# Minibinder substitutions against FapR

The target is the HTH araC/xylS-type domain of the Escherichia coli transcriptional activator FapR.

Target sequence: ERIVTLLFSDLTRKWKLSDIAEEMHISEISVRKRLEQECLNFNQLILDVRMNQAAKFIIRSDHQIGMIASLVGYTSVSYFIKTFKEYYGVTPKKFEIG

Starting binder: SPEEAAERKREIRERYQRSMEKIADAFAEAIREVKSAEEFKKLRERIQTLIQEAMEDYQREMEEVARSQ

Computed backbone of the complex, before any changes:
Amino acid sequence: ERIVTLLFSDLTRKWKLSDIAEEMHISEISVRKRLEQECLNFNQLILDVRMNQAAKFIIRSDHQIGMIASLVGYTSVSYFIKTFKEYYGVTPKKFEIG
Amino acid sequence: SPEEAAERKREIRERYQRSMEKIADAFAEAIREVKSAEEFKKLRERIQTLIQEAMEDYQREMEEVARSQ
Repeated sequence: ERIVTLLFSDLTRKWKLSDIAEEMHISEISVRKRLEQECLNFNQLILDVRMNQAAKFIIRSDHQIGMIASLVGYTSVSYFIKTFKEYYGVTPKKFEIG
Repeated sequence: SPEEAAERKREIRERYQRSMEKIADAFAEAIREVKSAEEFKKLRERIQTLIQEAMEDYQREMEEVARSQ
């Protein structure tokens, strides 16, 4: 089962490498080696999944940005807003409103 | 008429929302099939372009409604 599939299986979970290892029943070193062998960066995968989840929440559901930040694993709303803007080129509010 | 303008704006907004939903859905599908860092970079760049285009279309259509008033 691919690591990306696991990340998408729990939209609210704040995934760490150790969580992936636990769910897959292998060591953290083995998870890291799999990522290296596939030329994937774990932090980038998390970012891609979180940003996709955030975009869906913004478009399809209640648009309280602070709640959305928490739901996709951010403790700082301002950091979430900055990260979202860097990722998509627009703030979460602009993304929602157009 | 103000009522016609409001109706046009609602239609334009609904189209924008549908476009953004399609982009997000395609992104989710593509993430599951990406095999390398290079493919992720290309995917992110394409998504950013699609979002920018959808926003530009939205802004242009809204400006047209405002101008027609």

All structures and binding outcomes here are computed predictions, not measurements.

## The binder's loop and flanking helices

K35R changes a binder loop lysine that lies near the like-charged target R2. The substitution is predicted to spare affinity, and the starting design remains the incumbent, the best design so far. The arginine keeps the positive charge and only grazes target R2 and E38, which probably explains the tie.

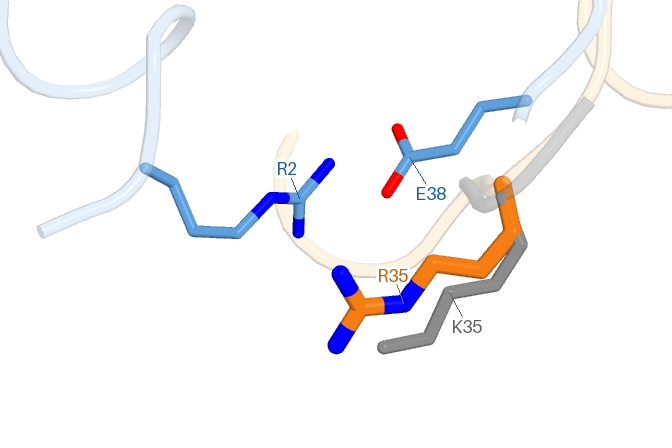
K35R beside target R2 and E38, with the old side chain gray, the new one orange and target residues blue. In every panel, a dashed line is a polar contact in that particular model; the text goes by what most predictions agree on, which may be fewer bonds.

R13K and I51V come together. In helix 1, binder R13 hydrogen-bonds to the backbone of target E96 and I97; in helix 2, binder I51 rests on target Y88 and F95. Carrying both, the binder is expected to attach about as firmly, so the incumbent stays. K13 has no steady partner and V51 keeps only F95, but new hydrogen bonds from binder Y16 and V34 to target K94 and R2 may compensate.

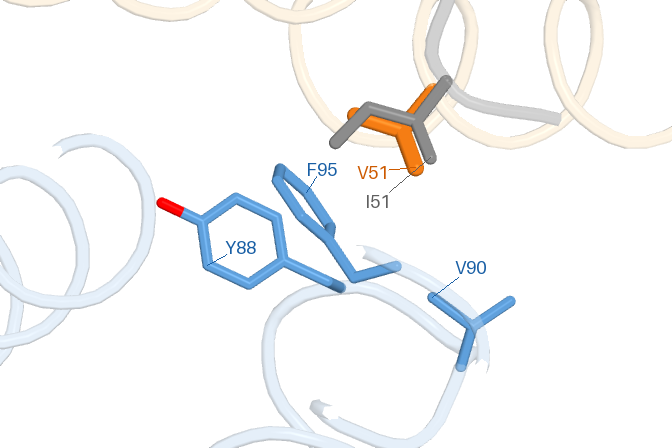
I51V with target Y88, V90 and F95.

Y16M, V34L and F40I alter three binder sites. Y16 hydrogen-bonds to the backbone of target F95 and touches G98, V34 brushes target R2, and F40 lies against target L40, L45 and D48. Predicted binding is judged far worse than the incumbent's. No reliable pose emerges; losing two aromatic side chains is a plausible cause, though no substitution is isolated.

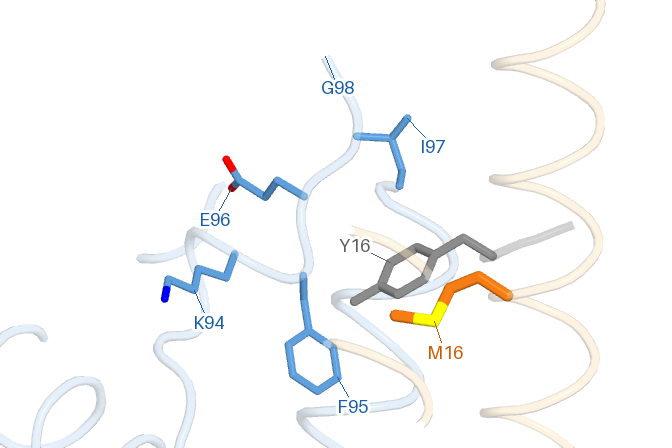
Y16M beside the target stretch from K94 to G98.

I31V shortens a helix 1 side chain that touches target V4, F8, D48 and N52. Modelled affinity is essentially unchanged, and the substitution is not kept. Valine retains V4 and F8, suggesting that this hydrophobic contact is enough to match isoleucine.

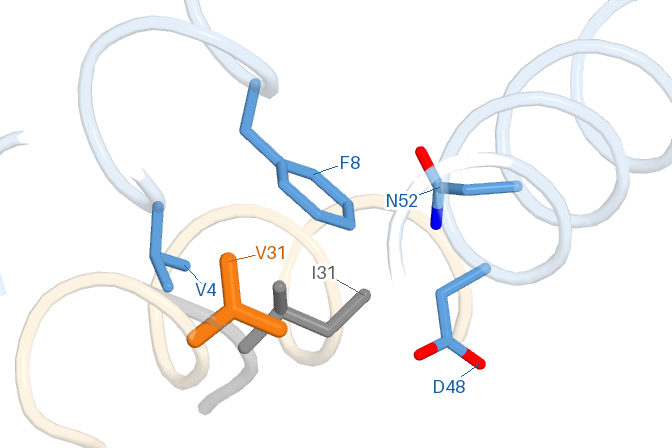
I31V among target V4, F8, D48 and N52.

## The central face around target D48, I59 and Y88

F27Y is paired with R44H. Binder F27 sits against target N52, Y87 and Y88, while binder R44, in helix 2, touches target Q44 and Y87 and forms a salt bridge with D48. With this pair, the binder is predicted to attach less firmly. It cannot be placed with confidence. The shorter, mostly neutral histidine may lose the salt bridge, or the tyrosine hydroxyl may be hard to bury.

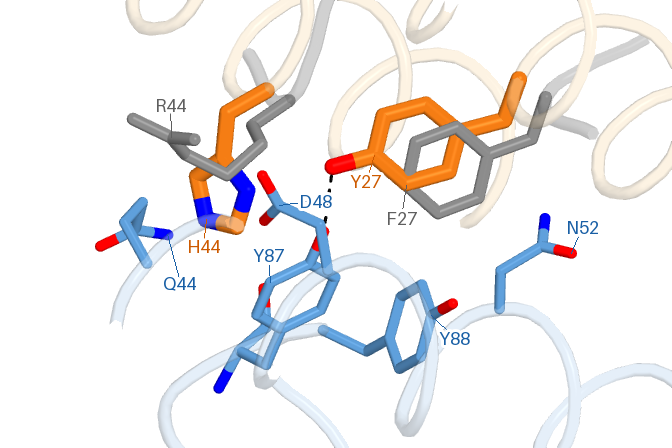
F27Y and R44H with target Q44, D48, N52, Y87 and Y88.

R44A alone removes the arginine that reaches target Q44, D48 and Y87. Against the incumbent, computed binding is far worse. No dependable pose remains, suggesting that the binder relies on this long, positive side chain opposite the acidic D48.

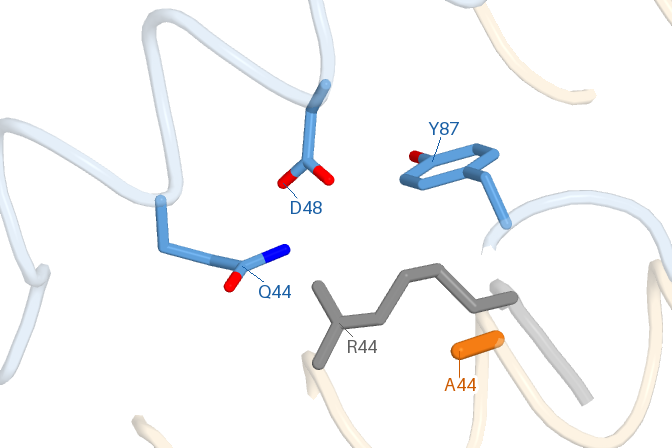
R44A opposite target Q44, D48 and Y87.

M20A trims a helix 1 methionine lying on target I59 and F95, while R44Y replaces the partner of target D48. Together they severely compromise predicted affinity. The pose is uncertain, but tyrosine cannot supply arginine's charge, and alanine probably gives up hydrophobic contact as well.

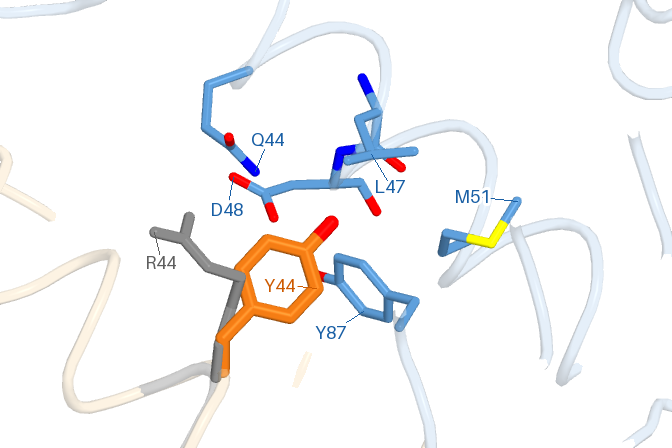
R44Y, overlaid on the earlier design's pose, near target Q44, D48 and Y87.

M20G, E21D and R32Q all fall in binder helix 1, where M20 contacts target I59 and F95, E21 contacts I59, and R32 contacts target F8. Carrying all three, the binder is expected to attach far less firmly. There is no trustworthy pose to inspect. Glycine may both remove packing and loosen the helix, but its share cannot be separated.

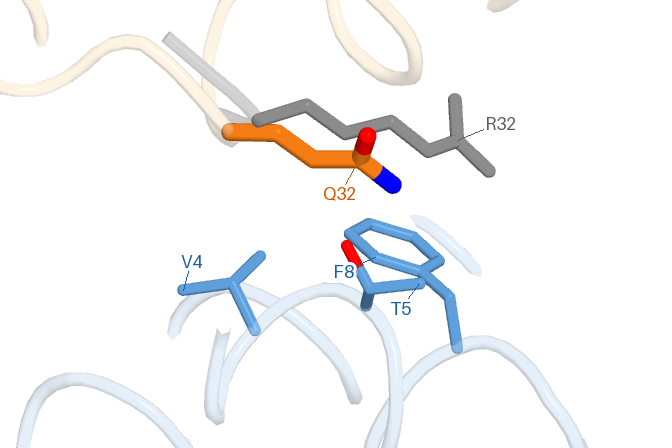
R32Q, overlaid on the earlier design's pose, near target V4, T5 and F8.

I51A cuts back the binder isoleucine that meets target Y88 and F95. This variant's modelled binding is judged worse. Its placement is unresolved; since valine is tolerated alongside R13K, alanine probably falls below the bulk needed to reach these rings.

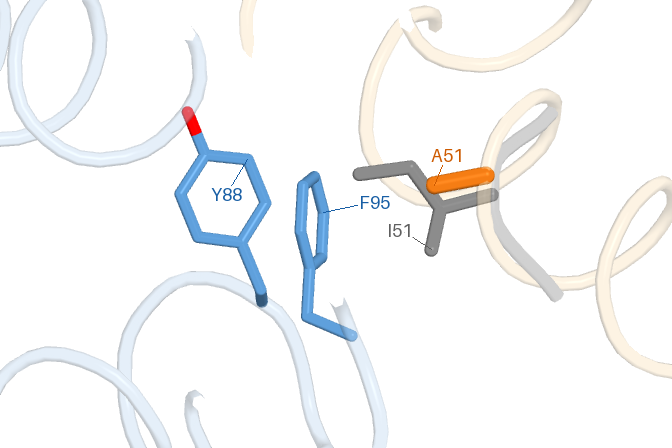
I51A facing target Y88 and F95.

## The patch around target F8

I31L moves the branch point of the binder side chain touching target V4, F8, D48 and N52. The substitution boosts predicted affinity, and this variant becomes the incumbent. Leucine keeps F8, D48 and N52 but loses V4. Its shape may fit more comfortably, though the contacts alone do not explain the gain.

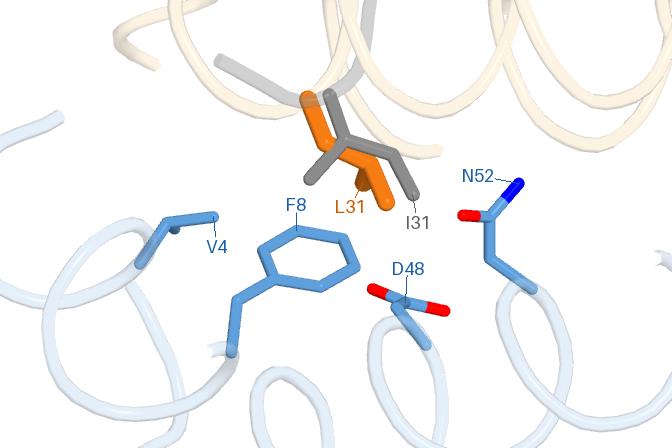
I31L among target V4, F8, D48 and N52.

Q17K and R32L replace a helix 1 glutamine that skims target I59 and the arginine resting on target F8. With both, the binder is predicted to attach more firmly, and the pair is carried forward. K17 now lies against I59, L32 covers target V4, T5 and F8, and binder D25 gains a salt bridge to target R60. Leucine plausibly suits this largely nonpolar patch, but either substitution could be responsible.

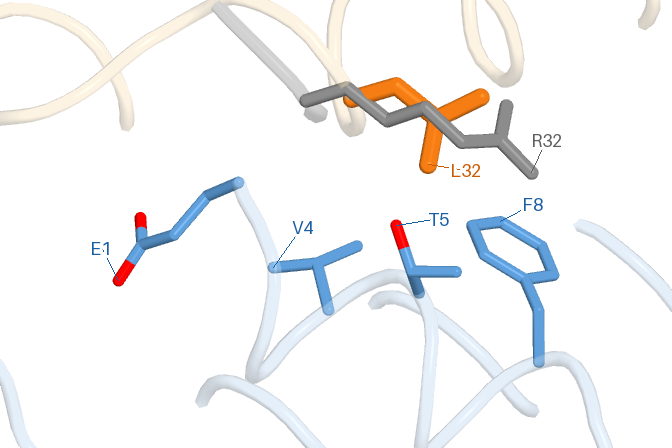
R32L with target E1, V4, T5 and F8.

L32F puts an aromatic ring in place of the leucine on target V4, T5 and F8. Computed binding is worse than the incumbent's. Phenylalanine touches the same residues, so the contacts offer no clear explanation; a rigid ring may simply fit less well.

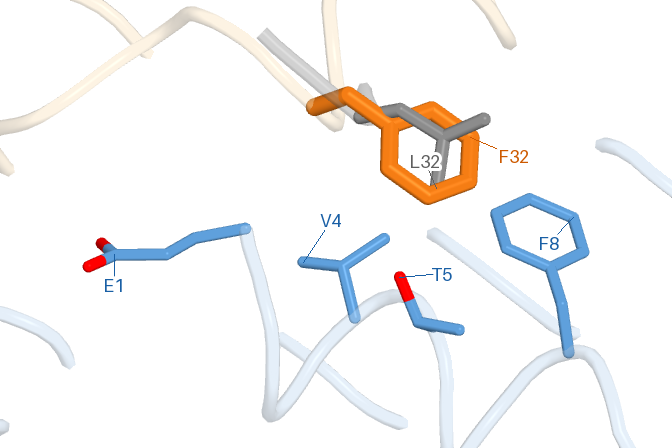
L32F with target E1, V4, T5 and F8.

L32W swaps the same leucine, on target V4, T5 and F8, for a larger ring system. The substitution compromises predicted affinity. Tryptophan keeps T5 and F8 and adds a backbone hydrogen bond with target R2, but loses V4. Both aromatic results suggest a preference for a compact aliphatic side chain.

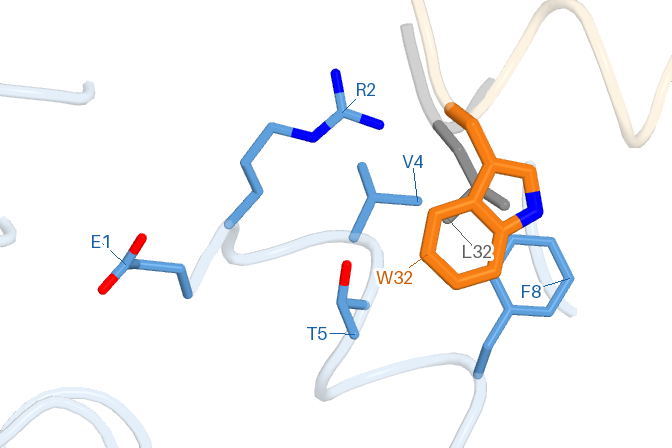
L32W near target R2, V4, T5 and F8.

A28Q lengthens a helix 1 alanine that hardly reaches target F8, N52 and K56. Carrying it, the binder is expected to attach more firmly, making this the new incumbent. Glutamine leans on F8 and hydrogen-bonds to K56, apparently filling unused space with a chain suited to both neighbors.

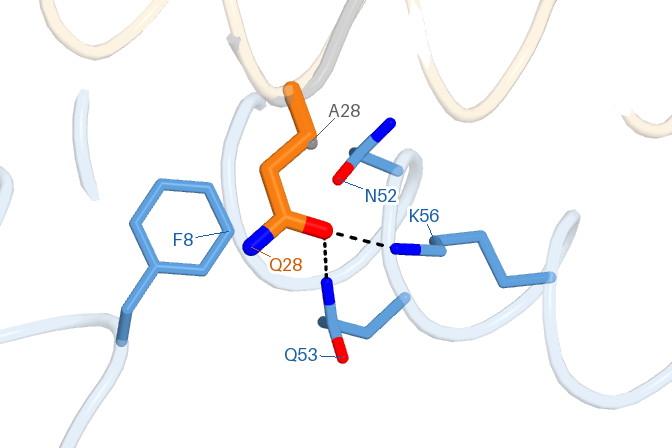
A28Q amid target F8, N52, Q53 and K56.

## The interface edges and binder helix 2

R13E, E21L and A37G come together. In the incumbent, binder R13 bonds to the backbone of target E96 and I97, E21 forms a salt bridge with target R60, and A37 touches target C39 and shares a backbone hydrogen bond with E38. Predicted binding is judged better, and all three are kept. E13 has no stable contact, L21 settles on target I59, and G37 preserves the backbone bond. Binder K17 gains a hydrogen bond to target S61 and binder F40 reaches target V4, while binder D25 loses R60. Added nonpolar contact may outweigh the lost polar ones, but no single substitution can be credited.

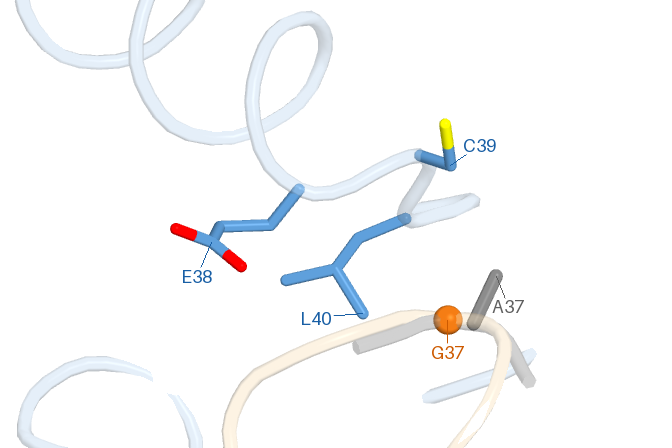
A37G beside target E38, C39 and L40.

R44P puts proline in place of the binder arginine that now touches target Q44 and pairs with D48. Modelled affinity drops sharply. No credible pose is found; proline removes the charge and probably also distorts helix 2.

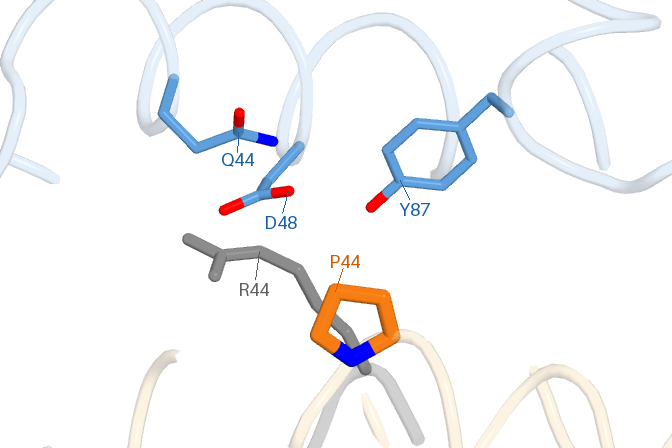
R44P, overlaid on the earlier design's pose, near target Q44, D48 and Y87.

Y58F removes the hydroxyl from a helix 2 tyrosine that lies on target I97 and G98 and hydrogen-bonds to the I97 backbone. The binder is predicted to attach with about equal firmness, and the incumbent stands. Phenylalanine loses the bond but keeps the packing, so the ring seems to be what matters.

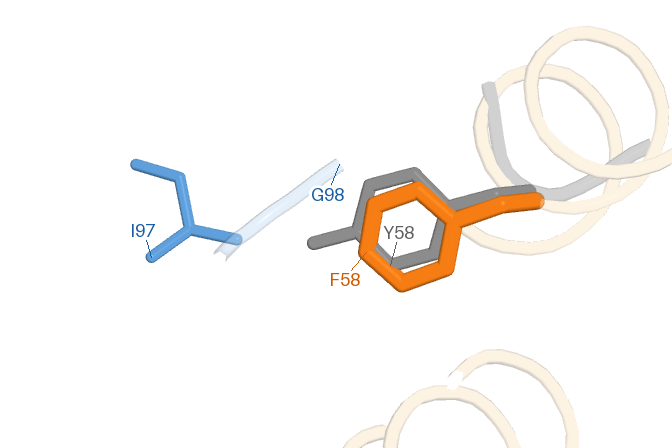
Y58F against target I97 and G98.

L32M, V34R and R44T change the binder leucine on target V4, T5 and F8, a loop valine grazing target E1, and the arginine paired with target D48. This variant's computed binding is judged worse. M32 loses V4 while gaining a backbone bond with E1, R34 still only grazes E1, and T44 touches just target Y87. The missing salt bridge is a likely contributor, consistent with R44A.

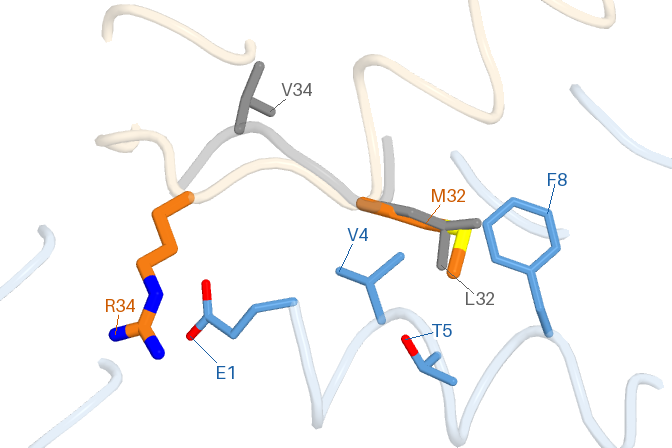
L32M and V34R near target E1, V4, T5 and F8.

## The whole interface

The best design overall carries R13E, Q17K, E21L, A28Q, I31L, R32L and A37G. Its predicted binding is far better than the starting design's, and its interface is modelled with confidence.

Final binder: SPEEAAERKREIEERYKRSMLKIADAFQEALLEVKSGEEFKKLRERIQTLIQEAMEDYQREMEEVARSQ

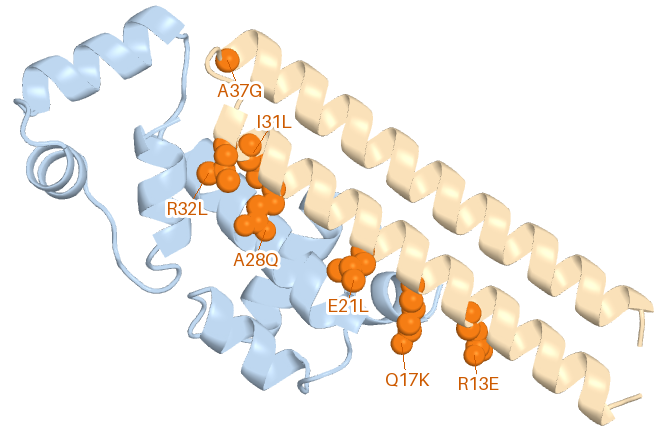
The final complex, with the target pale blue, the binder pale orange and side chains that differ from the start as orange spheres.

The predictions favor arginine at binder position 44, opposite target D48; every variant replacing it fares worse. Around target F8, they favor leucine at binder positions 31 and 32, and glutamine at 28 to reach target K56. Binder position 51 appears to need a branched hydrophobic side chain against target F95, while either tyrosine or phenylalanine serves at 58.

Evidence from combined substitutions is weaker, but supports keeping binder Y16, M20, F27 and F40, and placing K17 and L21 against target I59. Binder positions 13 and 35 look tolerant of the changes tried. The predictions argue against aromatic rings at 32, alanine at 51 and, above all, giving up the arginine at 44.